# Engineering a Nanobody Against a DUF2267 Domain-Containing Protein

The target was a DUF2267 domain-containing protein from Hyphomicrobiales.

Target sequence: MAQLRMFAEEAPPPPAATVDPERVRRKLAAFLAEVRESGAQGLSLERRRLIETVVPQMTRWLPKDEAERTRKAFSEALAA

Starting nanobody, numbered sequentially along the chain: EVQLVESGGGLVQAGGSLRLSCVASGITISDNIMAWYRQPPGNERDWVATILGDKPDYADSVKGRFTVSRDNAKNTLYLQMNSLEPEDTATYYCWDFDTEIWGQGTLVTVSS

Co-folded model of the target and the binder:
Amino acid sequence: MAQLRMFAEEAPPPPAATVDPERVRRKLAAFLAEVRESGAQGLSLERRRLIETVVPQMTRWLPKDEAERTRKAFSEALAA
Amino acid sequence: EVQLVESGGGLVQAGGSLRLSCVASGITISDNIMAWYRQPPGNERDWVATILGDKPDYADSVKGRFTVSRDNAKNTLYLQMNSLEPEDTATYYCWDFDTEIWGQGTLVTVSS
Repeated sequence: MAQLRMFAEEAPPPPAATVDPERVRRKLAAFLAEVRESGAQGLSLERRRLIETVVPQMTRWLPKDEAERTRKAFSEALAA
Repeated sequence: EVQLVESGGGLVQAGGSLRLSCVASGITISDNIMAWYRQPPGNERDWVATILGDKPDYADSVKGRFTVSRDNAKNTLYLQMNSLEPEDTATYYCWDFDTEIWGQGTLVTVSS
């Protein structure tokens, strides 16, 4: 039923600005490691607020299941 | 040294439009993950919009009214704000994900 254009299936000029979720993943992992090493009470108030402000929106760029796991990990680390 | 400088804020009537600019220096923003946040008077900073590569994302409260974009040739991030409401009154900040740098902010006041 659906027809594919032969030339449309190629992506001949790959987008140079395609964002790699791995960049987001690496940064979130670094934030999480920081929270775990410092403990929630070892972070300055300003550092804690930054992490709490930016993490929820940054997880939106990850696959859905990974985003949920990541948000849960942050919630647990910040409650500890 | 990395620096972000916001501009374009001002006083506008409800229903009006403004375009904010964030000029970056010390970094090239073409591949960066960049965002707009806003801080209403007496409140915490709230997320507004993010651009990641060429993909935008928006808070529900601004979706359909605001558009984030960037001009790589001018190393500038934009926020086009349409159909402004008094609840949009805030200082708007540009933020760079990789460097974790904030700009100094630009004040937007929307009068009813």

All structures and outcomes described here were predicted by computation, and none was measured.

## 1. Leu52Lys/Pro56Leu/Asp57Tyr

In the nanobody's CDR2, Leu52 rested against the target's Val19 and Trp61, Pro56 grazed Trp61, and Asp57 contacted the same tryptophan while forming a salt bridge with the target's Arg60. Changing all three lowered predicted affinity sharply, and no reliable binding pose emerged. Placing a charge against a hydrophobic patch and removing a salt bridge were both plausible causes.

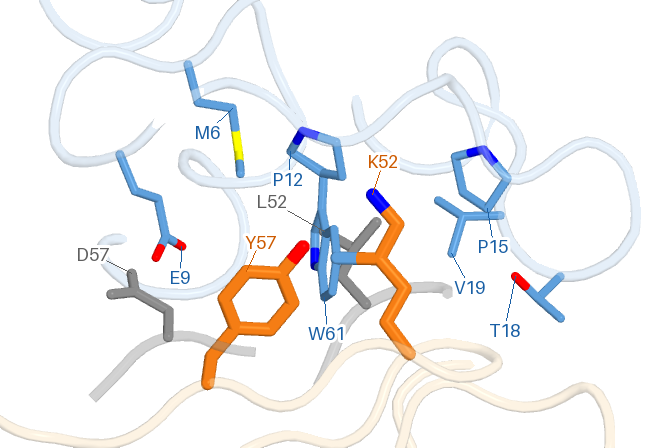
Leu52Lys and Asp57Tyr, with old side chains gray, new ones orange and target residues, including Val19 and Trp61, blue. In every panel, a dashed line is a polar contact in that particular model; only those that persist from model to model count as bonds in the text.

## 2. Leu52Pro/Tyr58Phe/Asp98Asn

Besides Leu52, this variant altered the nanobody's Tyr58, which brushed the target's Arg60, and Asp98 in CDR3, which paired with the target's Arg23. Predicted affinity fell, and the pose was uncertain. Asparagine could not supply the charge for a salt bridge, and proline may have distorted CDR2.

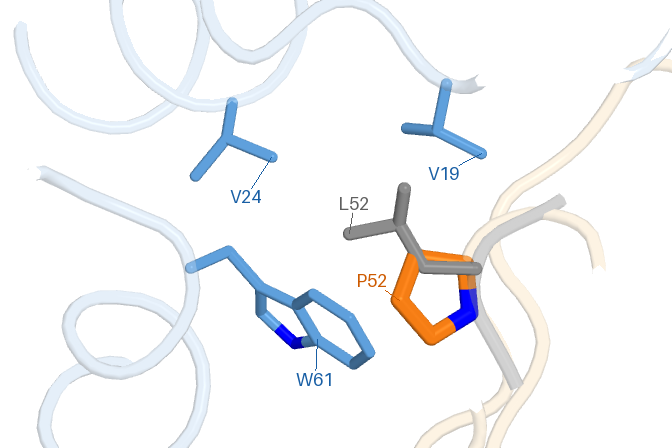
Leu52Pro near the target's Val19, Val24 and Trp61, with the variant superimposed on the earlier pose.

## 3. Ile33Asp/Leu52Phe/Phe97Glu

The nanobody's Ile33 (CDR1) and Phe97 (CDR3) both lay against the target's Met58, and Phe97 also met Lys27. Both became acidic, while Leu52 became aromatic. A steep fall in predicted affinity followed, with no dependable pose. Burying two carboxylates near a methionine would probably have been costly, since charged groups give up water reluctantly.

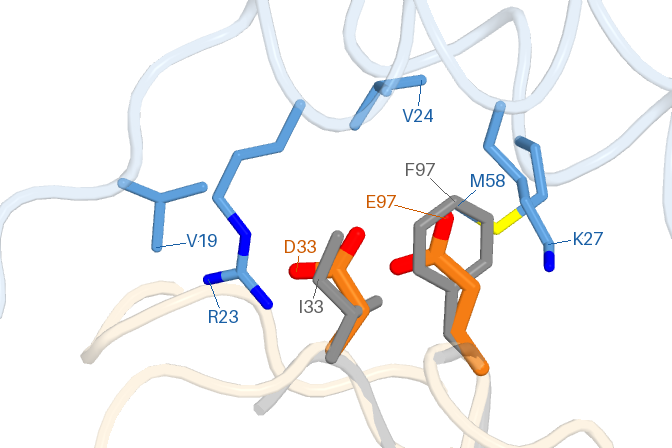
Phe97Glu and Ile33Asp near the target's Lys27 and Met58, with the variant overlaid on the earlier pose.

## 4. Glu100Trp

Glu100 in CDR3 formed salt bridges with the target's Lys27 and Arg47 and lay against Phe31. With tryptophan here, predicted affinity dropped. The variant could not be placed with confidence, but as a single mutation it suggested that aromatic bulk was a poor substitute for an acid between two positive charges.

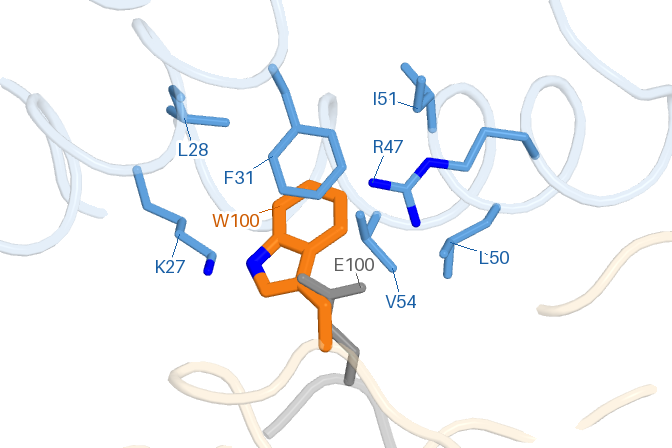
Glu100Trp among target residues including Lys27, Phe31 and Arg47.

## 5. Thr50Ser/Asp57Pro/Trp95Phe

Thr50 in CDR2 hydrogen-bonded to the target's Gln57 and touched Trp61, while Trp95 in CDR3 covered the target's Leu50 and Val54. Both were made smaller, and the nanobody's Asp57, the partner of Arg60, became proline. Predicted affinity declined and the pose remained unresolved. Reduced packing and the missing charge may each have contributed.

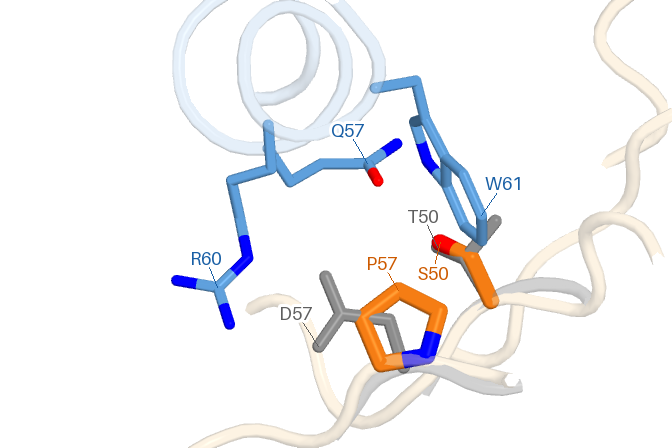
Asp57Pro and Thr50Ser near the target's Gln57, Arg60 and Trp61, with the variant superimposed on the earlier pose.

## 6. Thr50Phe/Leu52Phe/Phe97Tyr

The nanobody's Thr50 and Leu52, both touching the target's Trp61, became phenylalanines, and Phe97 gained a hydroxyl near the target's Met58. This combination also lowered predicted affinity and gave no trustworthy pose. Two new rings may have crowded Trp61, and phenylalanine could not replace threonine's hydrogen bond. The starting sequence remained the working design.

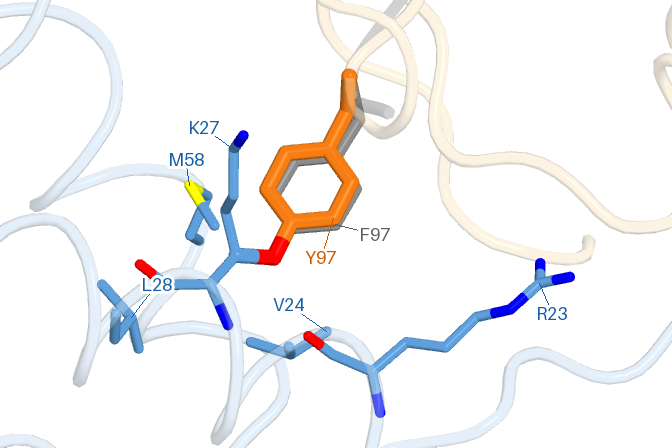
Phe97Tyr among target residues including Val24, Lys27 and Met58.

## 7. Thr50Gln

The nanobody's Thr50, the short polar contact to the target's Gln57 and Trp61, was replaced alone. Predicted affinity rose. Gln50 packed against both residues and hydrogen-bonded to Trp61 and to the backbone of Gln57, while the nanobody's Lys55 gained contact with the target's Val19. Glutamine apparently combined reach with polarity, which neither serine nor phenylalanine had offered together. This variant became the working design.

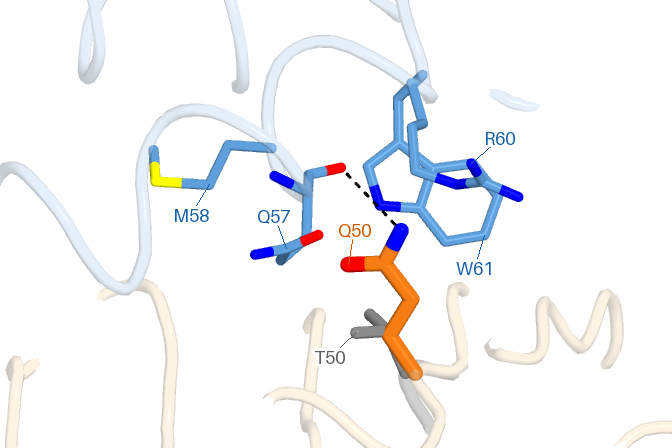
Thr50Gln beside the target's Gln57, Met58, Arg60 and Trp61.

## 8. Asn32Gln

Asn32 in CDR1 made only glancing contact with the target's Arg23. Lengthening it by one methylene left predicted affinity essentially unchanged. Gln32 did form a hydrogen bond to Arg23, but that bond may merely have replaced one to water. The mutation was not kept.

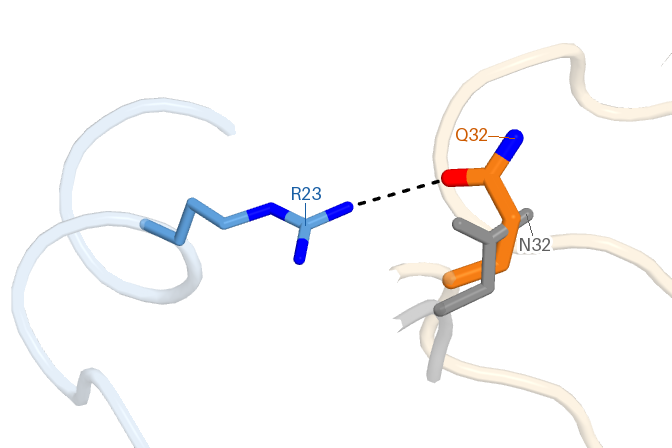
Asn32Gln beside the target's Arg23.

## 9. Asn32Asp/Trp95Val

The nanobody's Asn32, at the fringe of the target's Arg23, was made acidic, and Trp95, then resting on the target's Val54, was shortened. Predicted affinity fell steeply. Asp32 gained a salt bridge with Arg23, but Val95 made no consistent contact, and the framework's Tyr37 lost Val54 too. The lost hydrophobic packing probably outweighed the new charge pair.

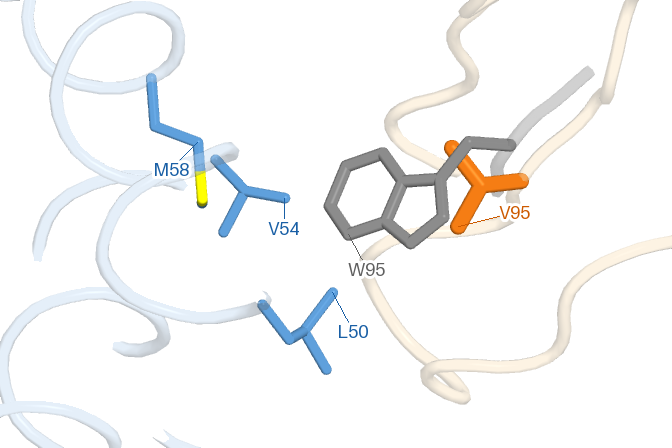
Trp95Val near the target's Leu50, Val54 and Met58.

## 10. Lys55Ala

Lys55 in CDR2 lay against the target's Val19 and Trp61. Truncating it reduced predicted affinity. Ala55 still touched Trp61 but no longer reached Val19, and a hydrogen bond gained between the nanobody's Tyr37 and the target's Gln57 did not compensate. Lysine's long hydrocarbon stem had probably served as a packing surface.

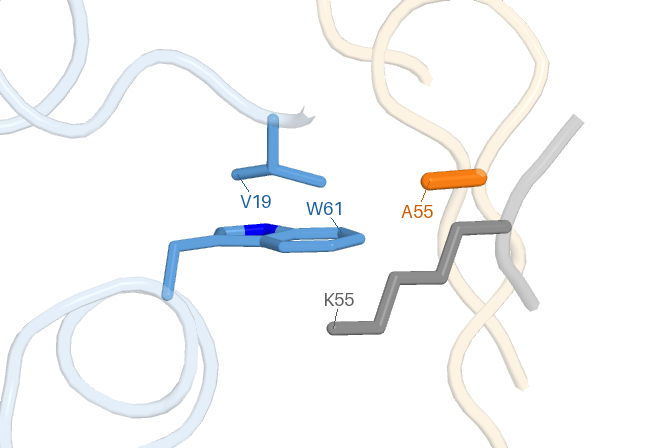
Lys55Ala near the target's Val19 and Trp61.

## 11. Ile51Met/Leu52Val/Phe97Tyr

The nanobody's Ile51 skimmed the target's Trp61, Leu52 met Val19 and Trp61, and Phe97 now spanned Val24, Lys27 and Met58. Though conservative, the three mutations brought predicted affinity down.

Met51 had no stable contact, whereas Val52 kept both partners. Tyr97 retained Met58 but exchanged Val24 and Lys27 for the target's Val54. The nanobody's Trp95 gained the target's Leu50, while its Gln50 lost the hydrogen bond to Trp61. These shifts suggested a less favorable fit, without identifying the mutation responsible.

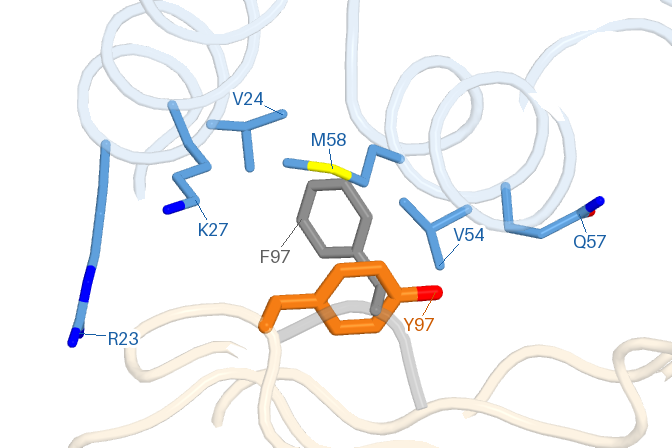
Phe97Tyr among target residues including Lys27, Val54 and Met58.

## 12. Leu52Tyr/Gly53Gln/Phe97Leu

In CDR2, Leu52 contacted the target's Val19 and Trp61, while Gly53 had no lasting contact. Both were enlarged, and Phe97, over the target's Val24, Lys27 and Met58, was made smaller. Predicted affinity increased.

Tyr52 kept leucine's partners and added Arg23, Gln53 packed against Val19, and both hydrogen-bonded to the backbone of the target's Asp20. Leu97 retained Lys27 and Met58. In CDR1, Ile33 picked up Val24 and Asn32 hydrogen-bonded to Arg23. A closer grip on the target loop at Val19 and Asp20 was a likely explanation, although no mutation could be credited alone. All three entered the working design.

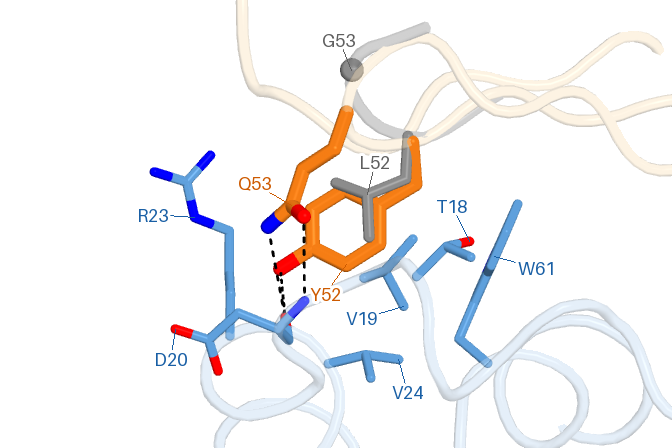
Leu52Tyr and Gly53Gln near the target's Val19, Asp20 and Trp61, with the old binder superimposed on the new pose.

## 13. Asp31Gly/Asp57Glu/Tyr58Gly

Asp31 in CDR1 made a backbone hydrogen bond to the target's Arg23. In CDR2, Asp57 paired with the target's Arg60 and touched Trp61, while Tyr58 grazed Arg60. The variant showed a large fall in predicted affinity.

Gly31 kept the backbone bond, Glu57 kept the salt bridge and Trp61 contact, and Gly58 lost only a marginal interaction, so the contacts did not explain the drop. The glycines may have loosened the loops, or the longer acid may have fitted poorly.

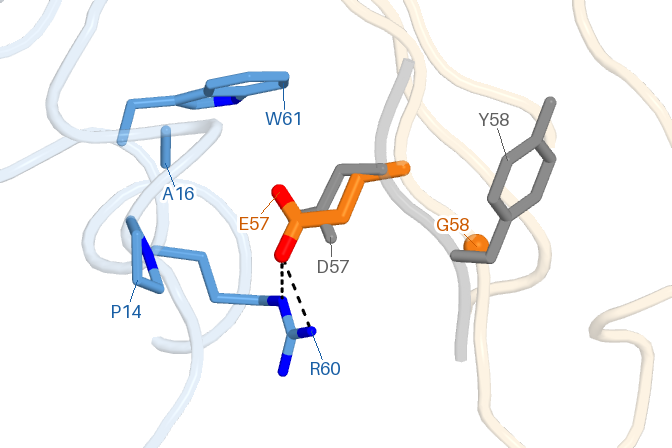
Asp57Glu and Tyr58Gly near target residues including Arg60 and Trp61.

## 14. Asp31Arg/Thr99Asp

This variant reversed the charge of the nanobody's Asp31, whose backbone bonded to the target's Arg23, and added an acid at Thr99, a CDR3 residue with no regular contact. Predicted affinity went up.

Arg31 preserved the backbone bond, Asp99 remained out of contact, and the nanobody's Asn32 lost its hydrogen bond to Arg23. Nothing in these contacts accounted for the gain, though longer-range electrostatics may have played a part. Both mutations joined the working design.

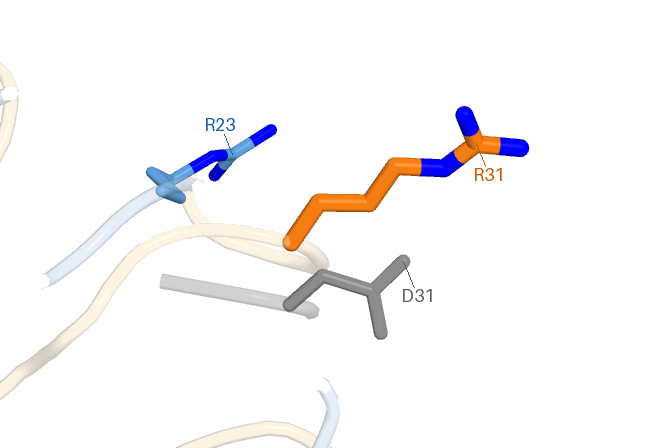
Asp31Arg beside the target's Arg23.

## 15. Arg31Asp/Tyr52Ile

The nanobody's Arg31, bonded through its backbone to the target's Arg23, reverted to aspartate. Isoleucine replaced Tyr52, which now touched the target's Val19, Val24 and Trp61 and hydrogen-bonded to the Asp20 backbone. Predicted affinity decreased.

Asp31 kept its backbone bond. Ile52 retained Val19 and Trp61 but lost Val24 and Asp20, and neighboring Gln53 also released Asp20. These losses pointed toward position 52 as the likelier cause.

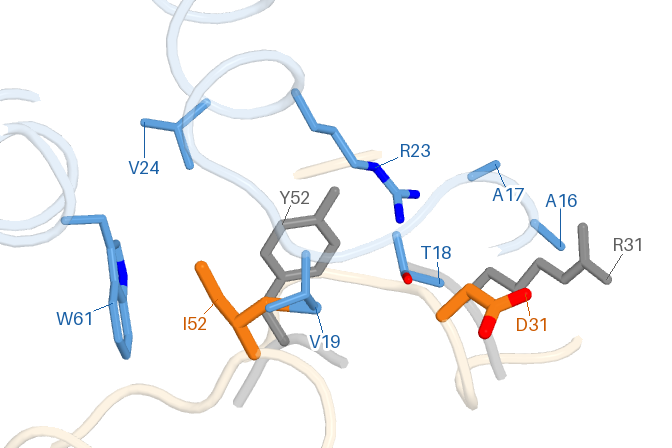
Tyr52Ile and Arg31Asp near target residues including Val19, Arg23 and Trp61.

## 16. Tyr52Leu/Gln53Gly/Asp57Glu

The nanobody's Tyr52 and Gln53, which both held the target's Val19 and Asp20, returned to their starting identities, and Asp57, against the target's Arg60 and Trp61, was lengthened. Predicted affinity dropped sharply.

Leu52 touched only Val19, Gly53 had no stable partner, and Glu57 kept the salt bridge but lost Trp61. Losing both bonds to Asp20 along with packing on Trp61 probably weakened the hold of CDR2. Asp57Glu had now appeared in two large declines, though never alone.

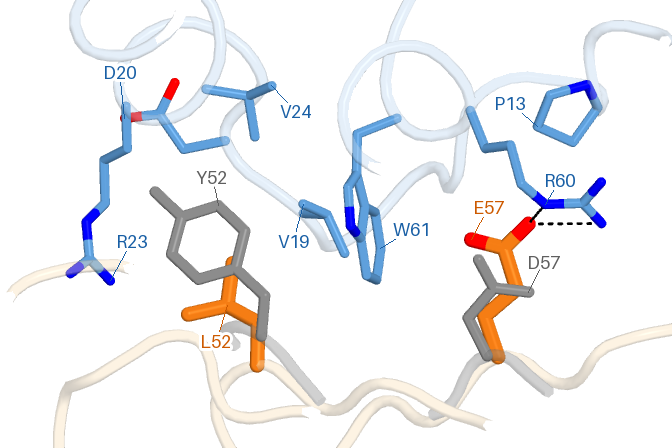
Tyr52Leu and Asp57Glu near target residues including Val19, Asp20, Arg60 and Trp61.

## 17. Tyr52Ile

The nanobody's Tyr52, spanning the target's Val19, Asp20, Val24 and Trp61, was mutated by itself. Once again predicted affinity fell. Ile52 kept only Val19 and Trp61, and the unmutated Gln53 lost both its packing on Val19 and its bond to Asp20. Tyrosine therefore seemed both to bind the target loop and to position its neighbor. This mutation alone could account for the decline in variant 15, leaving the value of Arg31 unsettled.

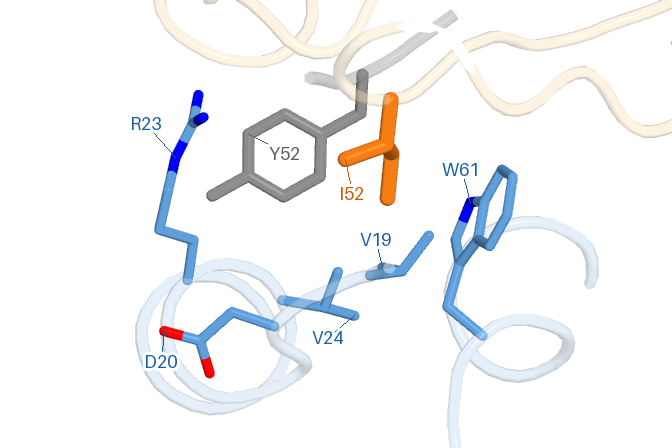
Tyr52Ile near the target's Val19, Asp20, Arg23, Val24 and Trp61.

## The final design

Variant 14 was the best overall, carrying Asp31Arg/Thr50Gln/Leu52Tyr/Gly53Gln/Phe97Leu/Thr99Asp. Its predicted affinity was far above that of the starting nanobody, and its interface was modelled with confidence.

Final sequence: EVQLVESGGGLVQAGGSLRLSCVASGITISRNIMAWYRQPPGNERDWVAQIYQDKPDYADSVKGRFTVSRDNAKNTLYLQMNSLEPEDTATYYCWDLDDEIWGQGTLVTVSS

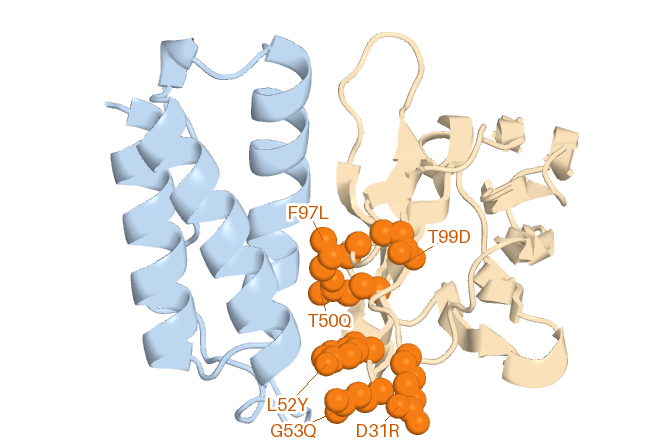
The final complex, with the target pale blue, the nanobody pale orange and side chains that differ from the start as orange spheres.

## What the predictions favored

Around the target's Trp61, Val19 and Asp20, the predictions favored CDR2 side chains able to both pack and hydrogen-bond: glutamine at 50 and tyrosine at 52, accompanied by glutamine at 53. A long side chain at 55 extended the packing. Single mutations supported the choices at 50, 52 and 55.

Along the target's helices, hydrophobic coverage was preferred. The nanobody's Trp95 covered the target's Leu50 and Val54, Leu97 met Lys27, Phe31 and Met58, and Ile33 met Val24, with further packing from the framework's Tyr37, Trp47 and Trp102. The target's positive charges were matched by nanobody acids: Asp57 with Arg60, Asp98 with Arg23 and, best supported, Glu100 with Lys27 and Arg47.

The predictions disfavored shortening the nanobody's Tyr52 or Lys55 and replacing Glu100 with tryptophan. On the weaker evidence of combined mutations, they also argued against shrinking Trp95, putting charges at 33, 52 or 97, changing Asp57 even to glutamate, and introducing proline or glycine into CDR2. An extra polar contact from position 32 was no substitute for well-fitted hydrophobic packing.